# Designing an antibody Fv against a DUF721 domain-containing protein

The target is a DUF721 domain-containing protein from Nitrospirota: MKTSLRVNSSDIPLNVFTQEYIANVLFGIVRSFGPDAKEINLIIDAGILSIGTDRGPLKLRKDFSRQLIHNTIKGMLSPLKGVLWLENITISSRKTHKQAAVGDRK

The starting Fv, numbered sequentially along each chain: VH: QVQLVQSGAEVKKPGASVKVSCKASGFNFTELVIHWVRQAPGQRLEWMGWINFKSGKTIYDAKFQGRVTITRDTSASTAYMELSSLRSEDTAVYYCARRDADINTFDVWGQGTLVTVSS VL: DIVMTQSPDSLAVSLGERATINCKSSQSLSLSFGEISPLAWYQQKPGQPPKLLIYWASYRASGVPDRFSGSGSGTDFTLTISSLQAEDVAVYYCKQFQYPYTFGGGTKVEIK

Co-folded model of the target and the binder:
């Protein structure tokens, strides 16, 4: 799995462990609220959370769900170096083809 | 359903200020962010700033920093944009727009307010 | 700032024919690996506010006819009107949603 992080238009470098950790969290969130996705683009901007996937935008009908996800992301990103108290966050995560090729063939 | 209704057209002299109102109805204010955008005659749309209704936090485009003030009154469900030290090039239609959280874009626009700056 | 460049500036298309509008950003609009980019398309008719057509680069807004479609990723995005109707005469703008938010210069679509 791969993850990229942008904060206020600046790309934040992530090591392989952190990329995979963030990707697993994001895919777990999306699976909890909608169909399985292969690609996620999560945006926090102006205090508002938005999630787009390759299966369509994730519709979050309840304030609790948005707040839950927002606090999860904030907590996850808070120990990262170079992530400041922020106006705009973009996280993009995708599944890699190699994981799919190994897991389900006979 | 969100509806945005703006105050009426204004004529101002250079050096004056203008305050445009944008009344929001049918919204959940905990997720409401109002943006201000202007369009001078024959020109592209130009973003000015936003306000988060819940927190009151604002961000302005650098072009307008120091001249624009965006505020809100939650009890009146209304956002305001005030532009000071007006010049003739500030003549434009001023729009407010709601950013929807799910689609992450401006889905609802006010009708626009023409501000004319002339001596 | 991310500069949004639209082409062409104007476009004359016969009724029922295909109209294609391009939008190019000076930087990649997302860390996107596919079609999920924070880009929107708006239609604006004289004396009216802009009307949302497309969001997340490729998803049609509610009530927008099927003849409108969006595609693209990275720096290159396209709005297509598959069969131009008389009511589609307007100026079309792309807009990106990375701070600071910027619009394209517009493409005027006319009946040939």
């Amino acid at each position: 799995m791969k993850t990229s992080l942008r904060v206020n238009s600046s790309d934040i470098p992530l090591n392989v462990f952190t990329q995979e950790y963030i990707a697993n969290v994001l895919f777990g969130i999306v699976r909890s609220f909608g169909p399985d996705a292969k690609e996620i683009n999560l945006i926090i901007d102006a205090g508002i959370l938005s999630i787009g996937t390759d299966r369509g935008p994730l519709k979050l009908r309840k304030d609790f769900s948005r707040q839950l996800i927002h606090n999860t992301i904030k907590g996850m990103l808070s120990p990262l170096k170079g992530v400041l108290w922020l106006e705009n966050i973009t996280i993009s995560s995708r599944k890699t083809h190699k994981q799919a090729a190994v897991g389900d063939r006979k | 359903q969100v509806q945005l209704v703006q105050s009426g057209a204004e004529v101002k002299k250079p050096g004056a200020s203008v305050k445009v109102s944008c009344k929001a109805s049918g919204f959940n204010f905990t997720e409401l962010v109002i943006h201000w955008v202007r369009q001078a005659p024959g020109q592209r749309l130009e973003w000015m700033g936003w306000i988060n209704f819940k927190s009151g936090k604002t961000i302005y485009d650098a072009k307008f920093q120091g001249r624009v003030t965006i505020t809100r009154d939650t009890s009146a469900s209304t956002a305001y944009m005030e532009l000071s030290s007006l010049r003739s090039e500030d003549t434009a239609v001023y729009y407010c727009a709601r950013r929807d959280a799910d689609i992450n874009t401006f889905d609802v626009w006010g009708q626009g307010t023409l501000v004319t700056v002339s001596s | 700032d991310i500069v949004m460049t639209q082409s062409p500036d104007s476009l004359a298309v016969s009724l029922g024919e295909r109209a294609t509008i391009n939008c190019k950003s000076s930087q990649s609009l997302s860390l996107s690996f596919g079609e999920i980019s924070p880009l929107a398309w708006y239609q604006q008719k004289p004396g009216q506010p802009p009307k949302l057509l497309i969001y997340w680069a490729s998803y049609r807004a509610s009530g927008v006819p099927d003849r409108f479609s969006g595609s693209g990723s990275g720096t290159d995005f396209t709005l297509t009107i598959s069969s131009l109707q008389a009511e589609d005469v307007a100026v079309y703008y792309c807009k990106q949603f990375q701070y600071p938010y910027t619009f394209g210069g517009g493409t005027k679509v006319e009946i040939k």

Every structure, gain, loss and tie described here is computed rather than measured.

## Heavy A101->I, light I36->M

Problem: Do these replacements in CDR-H3 and CDR-L1 improve the starting design?

Solution: The candidate ranks worse, so the start remains the incumbent. Heavy I101 trades a backbone hydrogen bond to target S50 for packing against I48 and R66. Light M36 loses isoleucine's packing against target E39, N41 and D54.

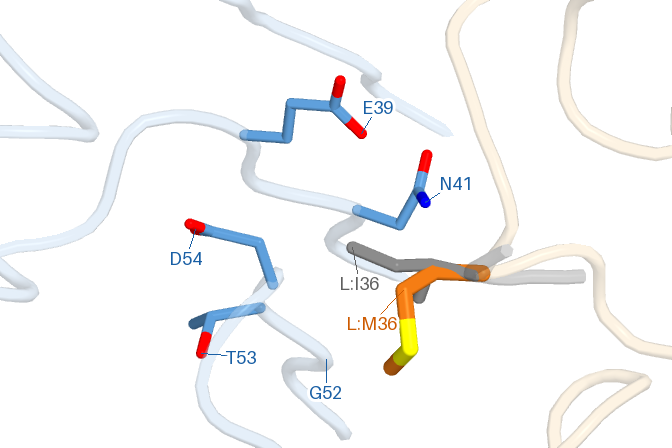
Light I36->M, old side chain gray and new orange, with target E39, N41, G52, T53 and D54 in blue. These views use one predicted model apiece and draw its polar contacts as dashes; a bond that most other predictions lack is treated as absent in the text.

## Heavy E31->T and A101->P, light F33->A

Problem: What happens when CDR-H1 loses a charge, CDR-H3 stiffens and CDR-L1 sheds a ring?

Solution: Predicted affinity is higher, making this the incumbent. Heavy T31 meets target R66 and removes a likely repulsion from D63. Heavy P101 adds a backbone hydrogen bond to target R66. Light A33 nestles against target K2, T3 and S4, whereas phenylalanine lay against E39, S92 and R94. Any of the three may contribute.

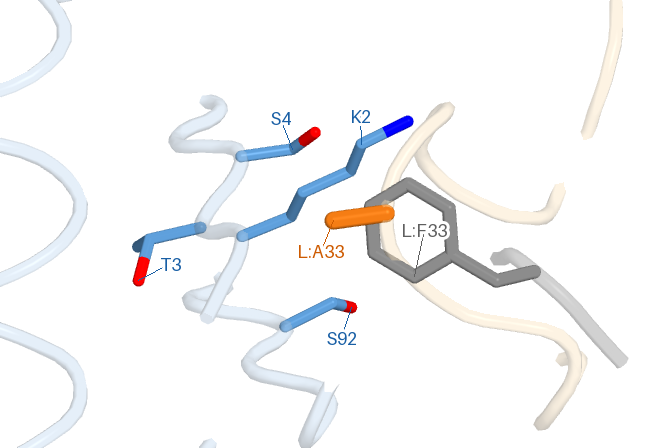
Light F33->A, the old binder overlaid on the new pose, with target K2, T3, S4 and S92.

## Heavy P101->L, light Q27->L and Y59->I

Problem: Do branched hydrophobic residues suit CDR-H3, CDR-L1 and CDR-L2?

Solution: This candidate ranks far worse, and its pose shifts. Heavy L101 gives up backbone hydrogen bonds to target S50 and R66. Light I59 lacks the hydroxyl that bonded to target T53's backbone. Light L27's packing against target R6 apparently cannot compensate.

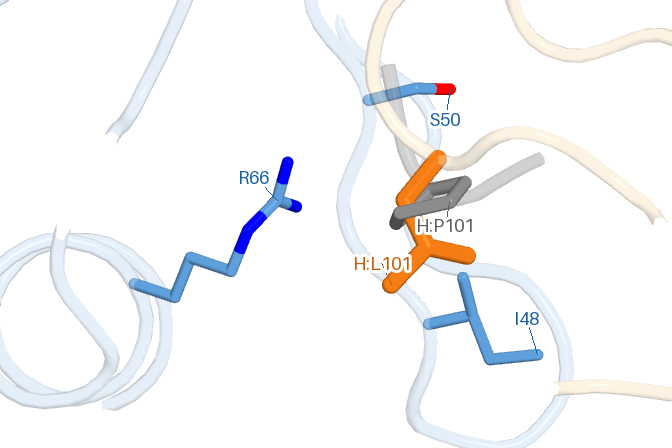
Heavy P101->L with target I48, S50 and R66.

## Heavy T30->A, R99->I and D102->E

Problem: How do two nonpolar residues and a longer acid fare across CDR-H1 and CDR-H3?

Solution: They are predicted to diminish binding greatly. Heavy A30 and I99 lose hydrogen bonds to target D63 and D45, respectively, while heavy E102 switches its salt bridge from target R66 to R61. Disturbing several polar links together may explain the drop.

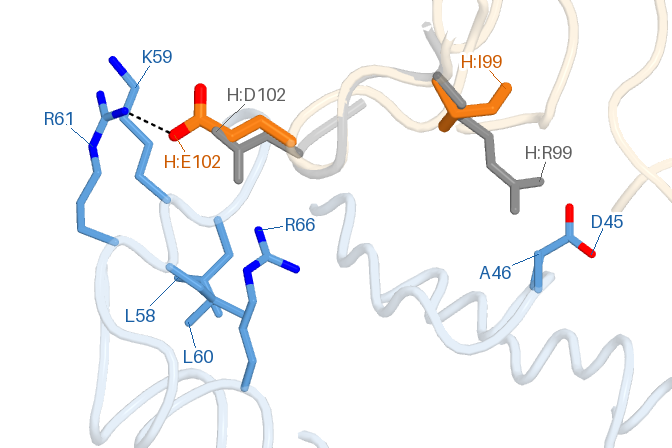
Heavy D102->E and R99->I with target D45, K59, R61 and R66.

## Heavy T30->S, light P38->F

Problem: What follows from trimming a methyl in CDR-H1 and adding an aromatic to CDR-L1?

Solution: The pair is predicted to boost binding and joins the incumbent. Heavy S30 keeps the hydrogen bond to target D63. Light F38 covers target N41, I43 and T90, where proline made no lasting contact. That packing is a plausible cause, though neither replacement is tested alone.

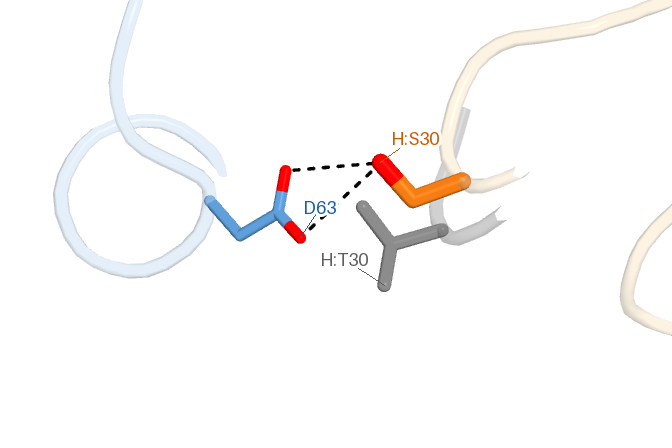
Heavy T30->S with target D63.

## Heavy N52->L, light A33->H and E35->Y

Problem: Does leucine in CDR-H2 work with two new rings in CDR-L1?

Solution: Predicted affinity is much lower. Heavy L52 touches target I48 but cannot make asparagine's hydrogen bond to the A46 backbone. Light H33 loses target S4, and light Y35, being neutral, forfeits the salt bridge to target R94.

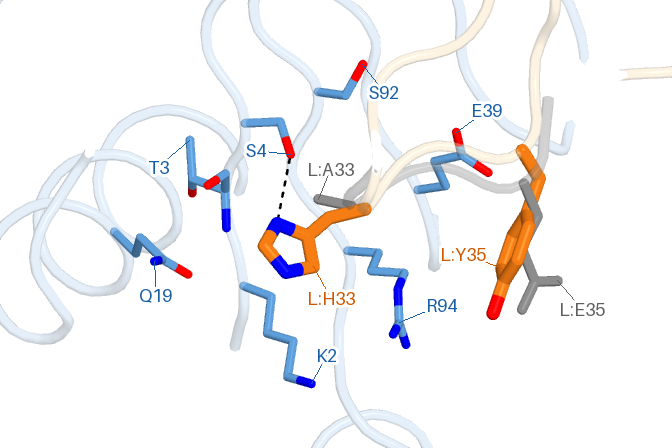
Light A33->H and E35->Y with target K2, T3, S4, E39 and R94.

## Light S32->E, I36->M and Q98->L

Problem: What do glutamate and methionine in CDR-L1 do alongside leucine in CDR-L3?

Solution: The candidate ranks better and becomes the incumbent. Light M36 adds packing against target T53, and heavy V33 regains target I48. Yet light E32 and L98 lose hydrogen bonds to target S4 and R6, and the same methionine appeared in an earlier loser, so the contacts leave this gain largely unexplained.

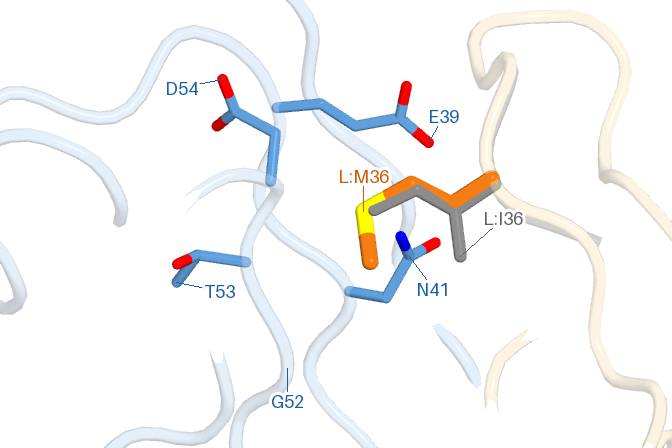
Light I36->M with target E39, T53 and D54.

## Heavy P101->E, light L31->F and F38->Y

Problem: Is there room for an acid in CDR-H3 and larger residues in CDR-L1?

Solution: The combination is predicted to be harmful. Light Y38 gains a hydrogen bond to target N41, but light F31 loses target L5. Despite the added negative charge, target R66 loses both its hydrogen bond with the backbone at heavy 101 and its salt bridge with heavy D102.

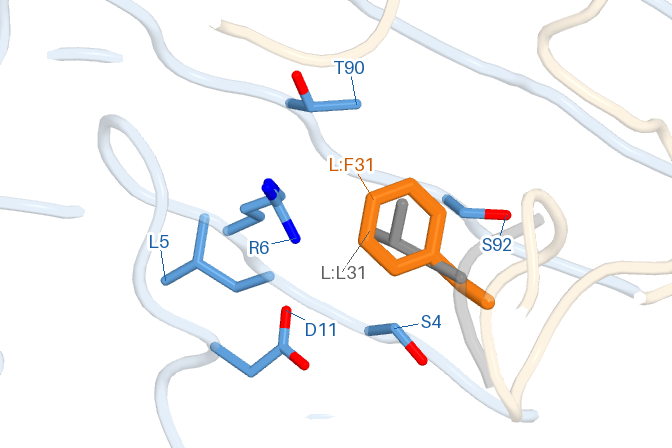
Light L31->F with target S4, L5, R6, T90 and S92.

## Heavy R99->N, light Y101->L

Problem: What if both CDR3 loops take a smaller side chain?

Solution: Predicted affinity is about the same, and the incumbent stays. Both positions largely let go of target D45, losing a salt bridge and hydrogen bonds. These links seem dispensable here, although rearranged packing around light W56 may mask a cost.

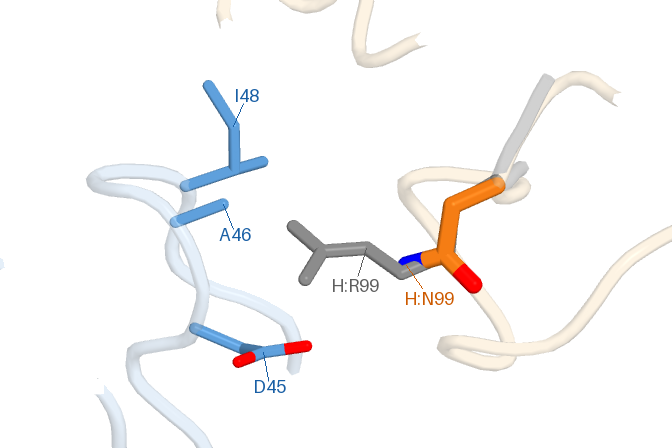
Heavy R99->N with target D45, A46 and I48.

## Light Y59->T, Y99->G and Y101->R

Problem: How does replacing three tyrosines across CDR-L2 and CDR-L3 turn out?

Solution: It is predicted to be harmless, but is not kept. Light T59 and G99 lose steady contact with the target, while light R101 turns a hydrogen bond with target D45 into a salt bridge. Gain and loss may cancel.

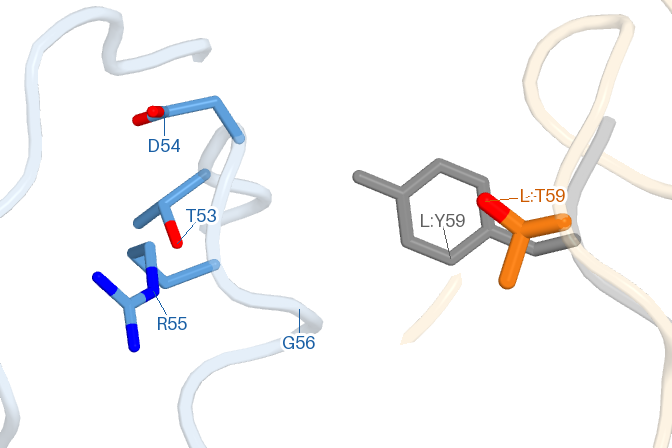
Light Y59->T with target T53, D54, R55 and G56.

## Heavy V33->Y and N52->L

Problem: Do tyrosine in CDR-H1 and leucine in CDR-H2 help?

Solution: The pair ranks worse. Heavy Y33 bonds to target D45's backbone, but both replaced positions lose target A46. Heavy R99 and light Y101 also lose hydrogen bonds to target D45, perhaps through crowding by the ring.

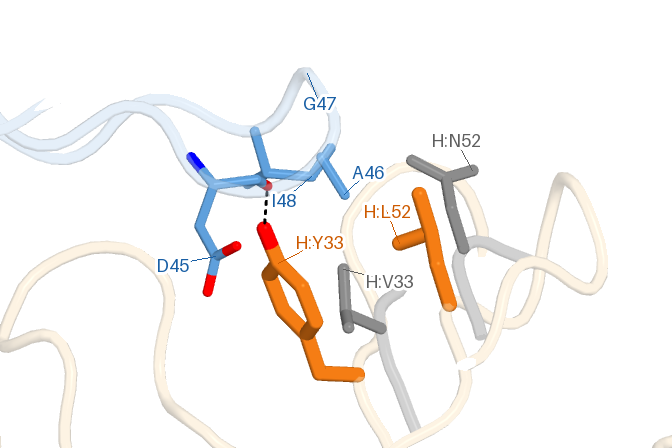
Heavy V33->Y and N52->L with target D45, A46, G47 and I48.

## Heavy R99->E, light L98->Q

Problem: What comes of reversing a CDR-H3 charge while restoring glutamine to CDR-L3?

Solution: Predicted affinity is lower. Light Q98 recovers its hydrogen bond to target R6, but heavy E99 puts an acid beside target D45, probably turning attraction into repulsion.

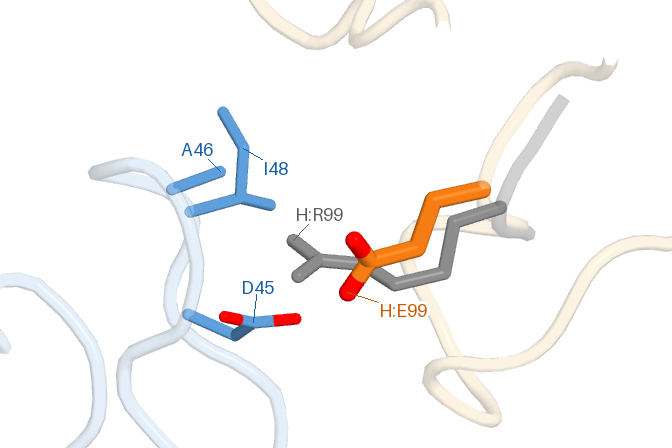
Heavy R99->E with target D45, A46 and I48.

## Light F38->M and L98->I

Problem: How do different hydrophobic shapes perform in CDR-L1 and CDR-L3?

Solution: They are predicted to diminish binding. Light I98 gains packing against target R6 and S9, but light M38 retains only target I43, losing N41 and T90. A broad ring seems to cover these strands better than a flexible chain.

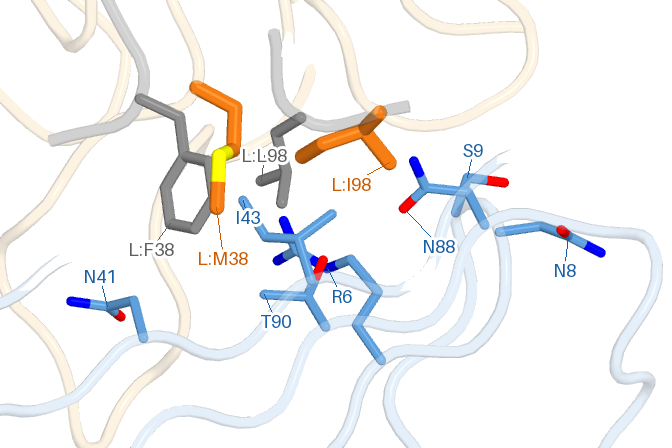
Light F38->M and L98->I with target R6, S9, N41, I43 and T90.

## Heavy W50->K and I59->L, light Y99->T

Problem: Where do lysine and leucine in CDR-H2, plus threonine in CDR-L3, place this candidate?

Solution: It ranks about level, leaving the incumbent in place. Heavy K50 exchanges packing against target A46 for a salt bridge to D45, and heavy L59 remains peripheral. Light T99 bonds to target S9 instead of contacting R6, N8 and N88. The trades appear to balance.

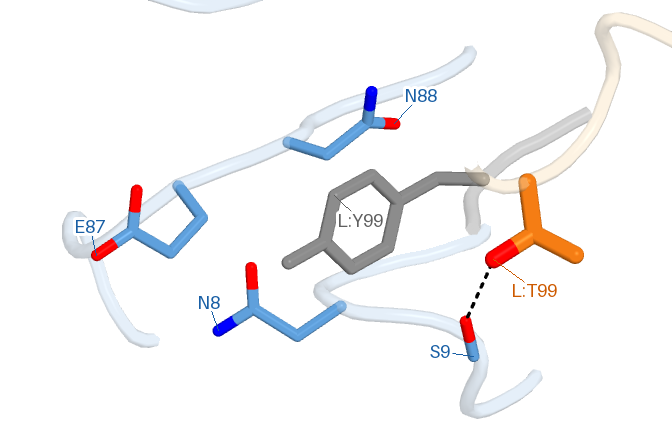
Light Y99->T with target N8, S9, E87 and N88.

## Heavy T31->N and W50->H, light E35->H

Problem: What about asparagine in CDR-H1 with histidines in CDR-H2 and CDR-L1?

Solution: These replacements are predicted to be harmless, and none is adopted. Heavy N31 meets target I48 instead of R66, while heavy H50 still rests on target A46. Light H35 loses the salt bridge to target R94 but removes a like charge near E39, possibly an even exchange.

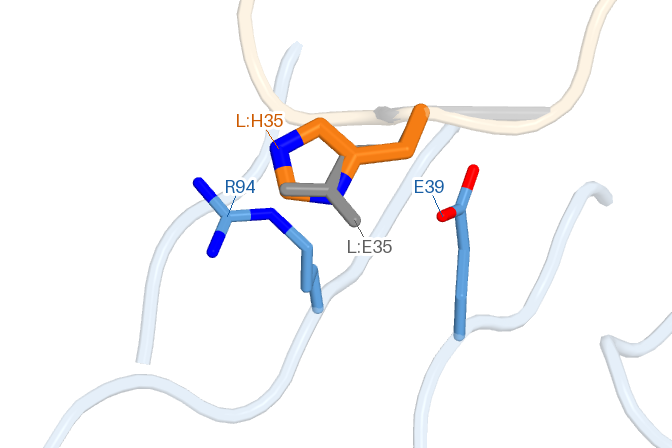
Light E35->H with target E39 and R94.

## Heavy V33->F, W50->M and R99->Y

Problem: Is it useful to add rings to CDR-H1 and CDR-H3 while removing one from CDR-H2?

Solution: The candidate ranks worse. Heavy M50 keeps target A46, but heavy F33 loses it, and heavy Y99 abandons target D45. Heavy T31 and P101 also lose target R66, suggesting a disturbance beyond the replaced positions.

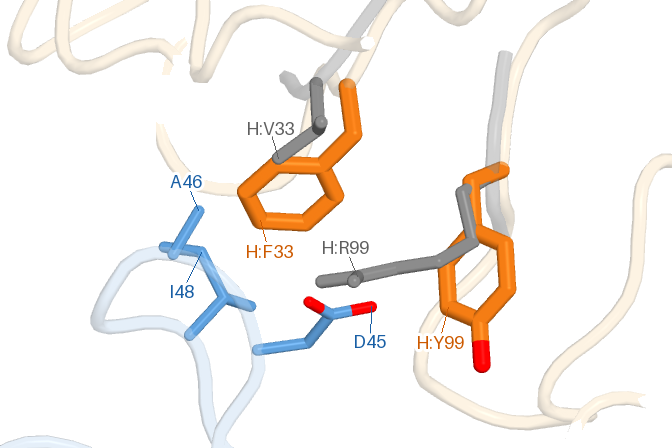
Heavy R99->Y and V33->F with target D45, A46 and I48.

## The final design and what the target favors

The best design is the seventh candidate, carrying heavy T30->S, E31->T and A101->P with light S32->E, F33->A, I36->M, P38->F and Q98->L. It ranks far better than the start, and its interface is confidently predicted.

Its sequence: VH: QVQLVQSGAEVKKPGASVKVSCKASGFNFSTLVIHWVRQAPGQRLEWMGWINFKSGKTIYDAKFQGRVTITRDTSASTAYMELSSLRSEDTAVYYCARRDPDINTFDVWGQGTLVTVSS VL: DIVMTQSPDSLAVSLGERATINCKSSQSLSLEAGEMSFLAWYQQKPGQPPKLLIYWASYRASGVPDRFSGSGSGTDFTLTISSLQAEDVAVYYCKQFLYPYTFGGGTKVEIK

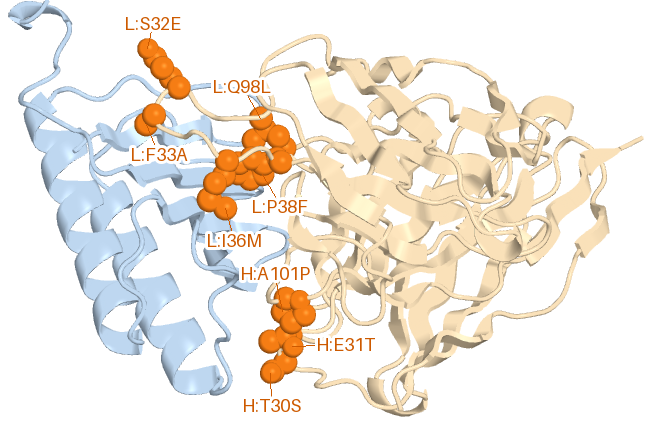
The final complex, target pale blue and binder pale orange, with side chains that differ from the start as orange spheres.

Because replacements always come in groups, preferences at single positions are inferences. The predictions favor a CDR-L1 fitted closely to the target's strands: leucine at light 31 against target S4 to R6, a small residue at light 33 beside target K2 to S4, and phenylalanine at light 38 over target N41, I43 and T90.

Facing the helix bearing target D63 and R66, they favor a hydroxyl at heavy 30, a neutral residue at 31, proline at 101 and aspartate at 102. Near target A46, they favor compact heavy V33 and hydrogen-bonding N52. Heavy R99 complements target D45, though asparagine appears tolerated, and heavy 50 and light 99 and 101 accept varied chemistry.

The predictions disfavor acids at heavy 31 or 99, aromatics at heavy 33, leucine at heavy 52, isoleucine or tyrosine at heavy 99, and larger side chains at heavy 101.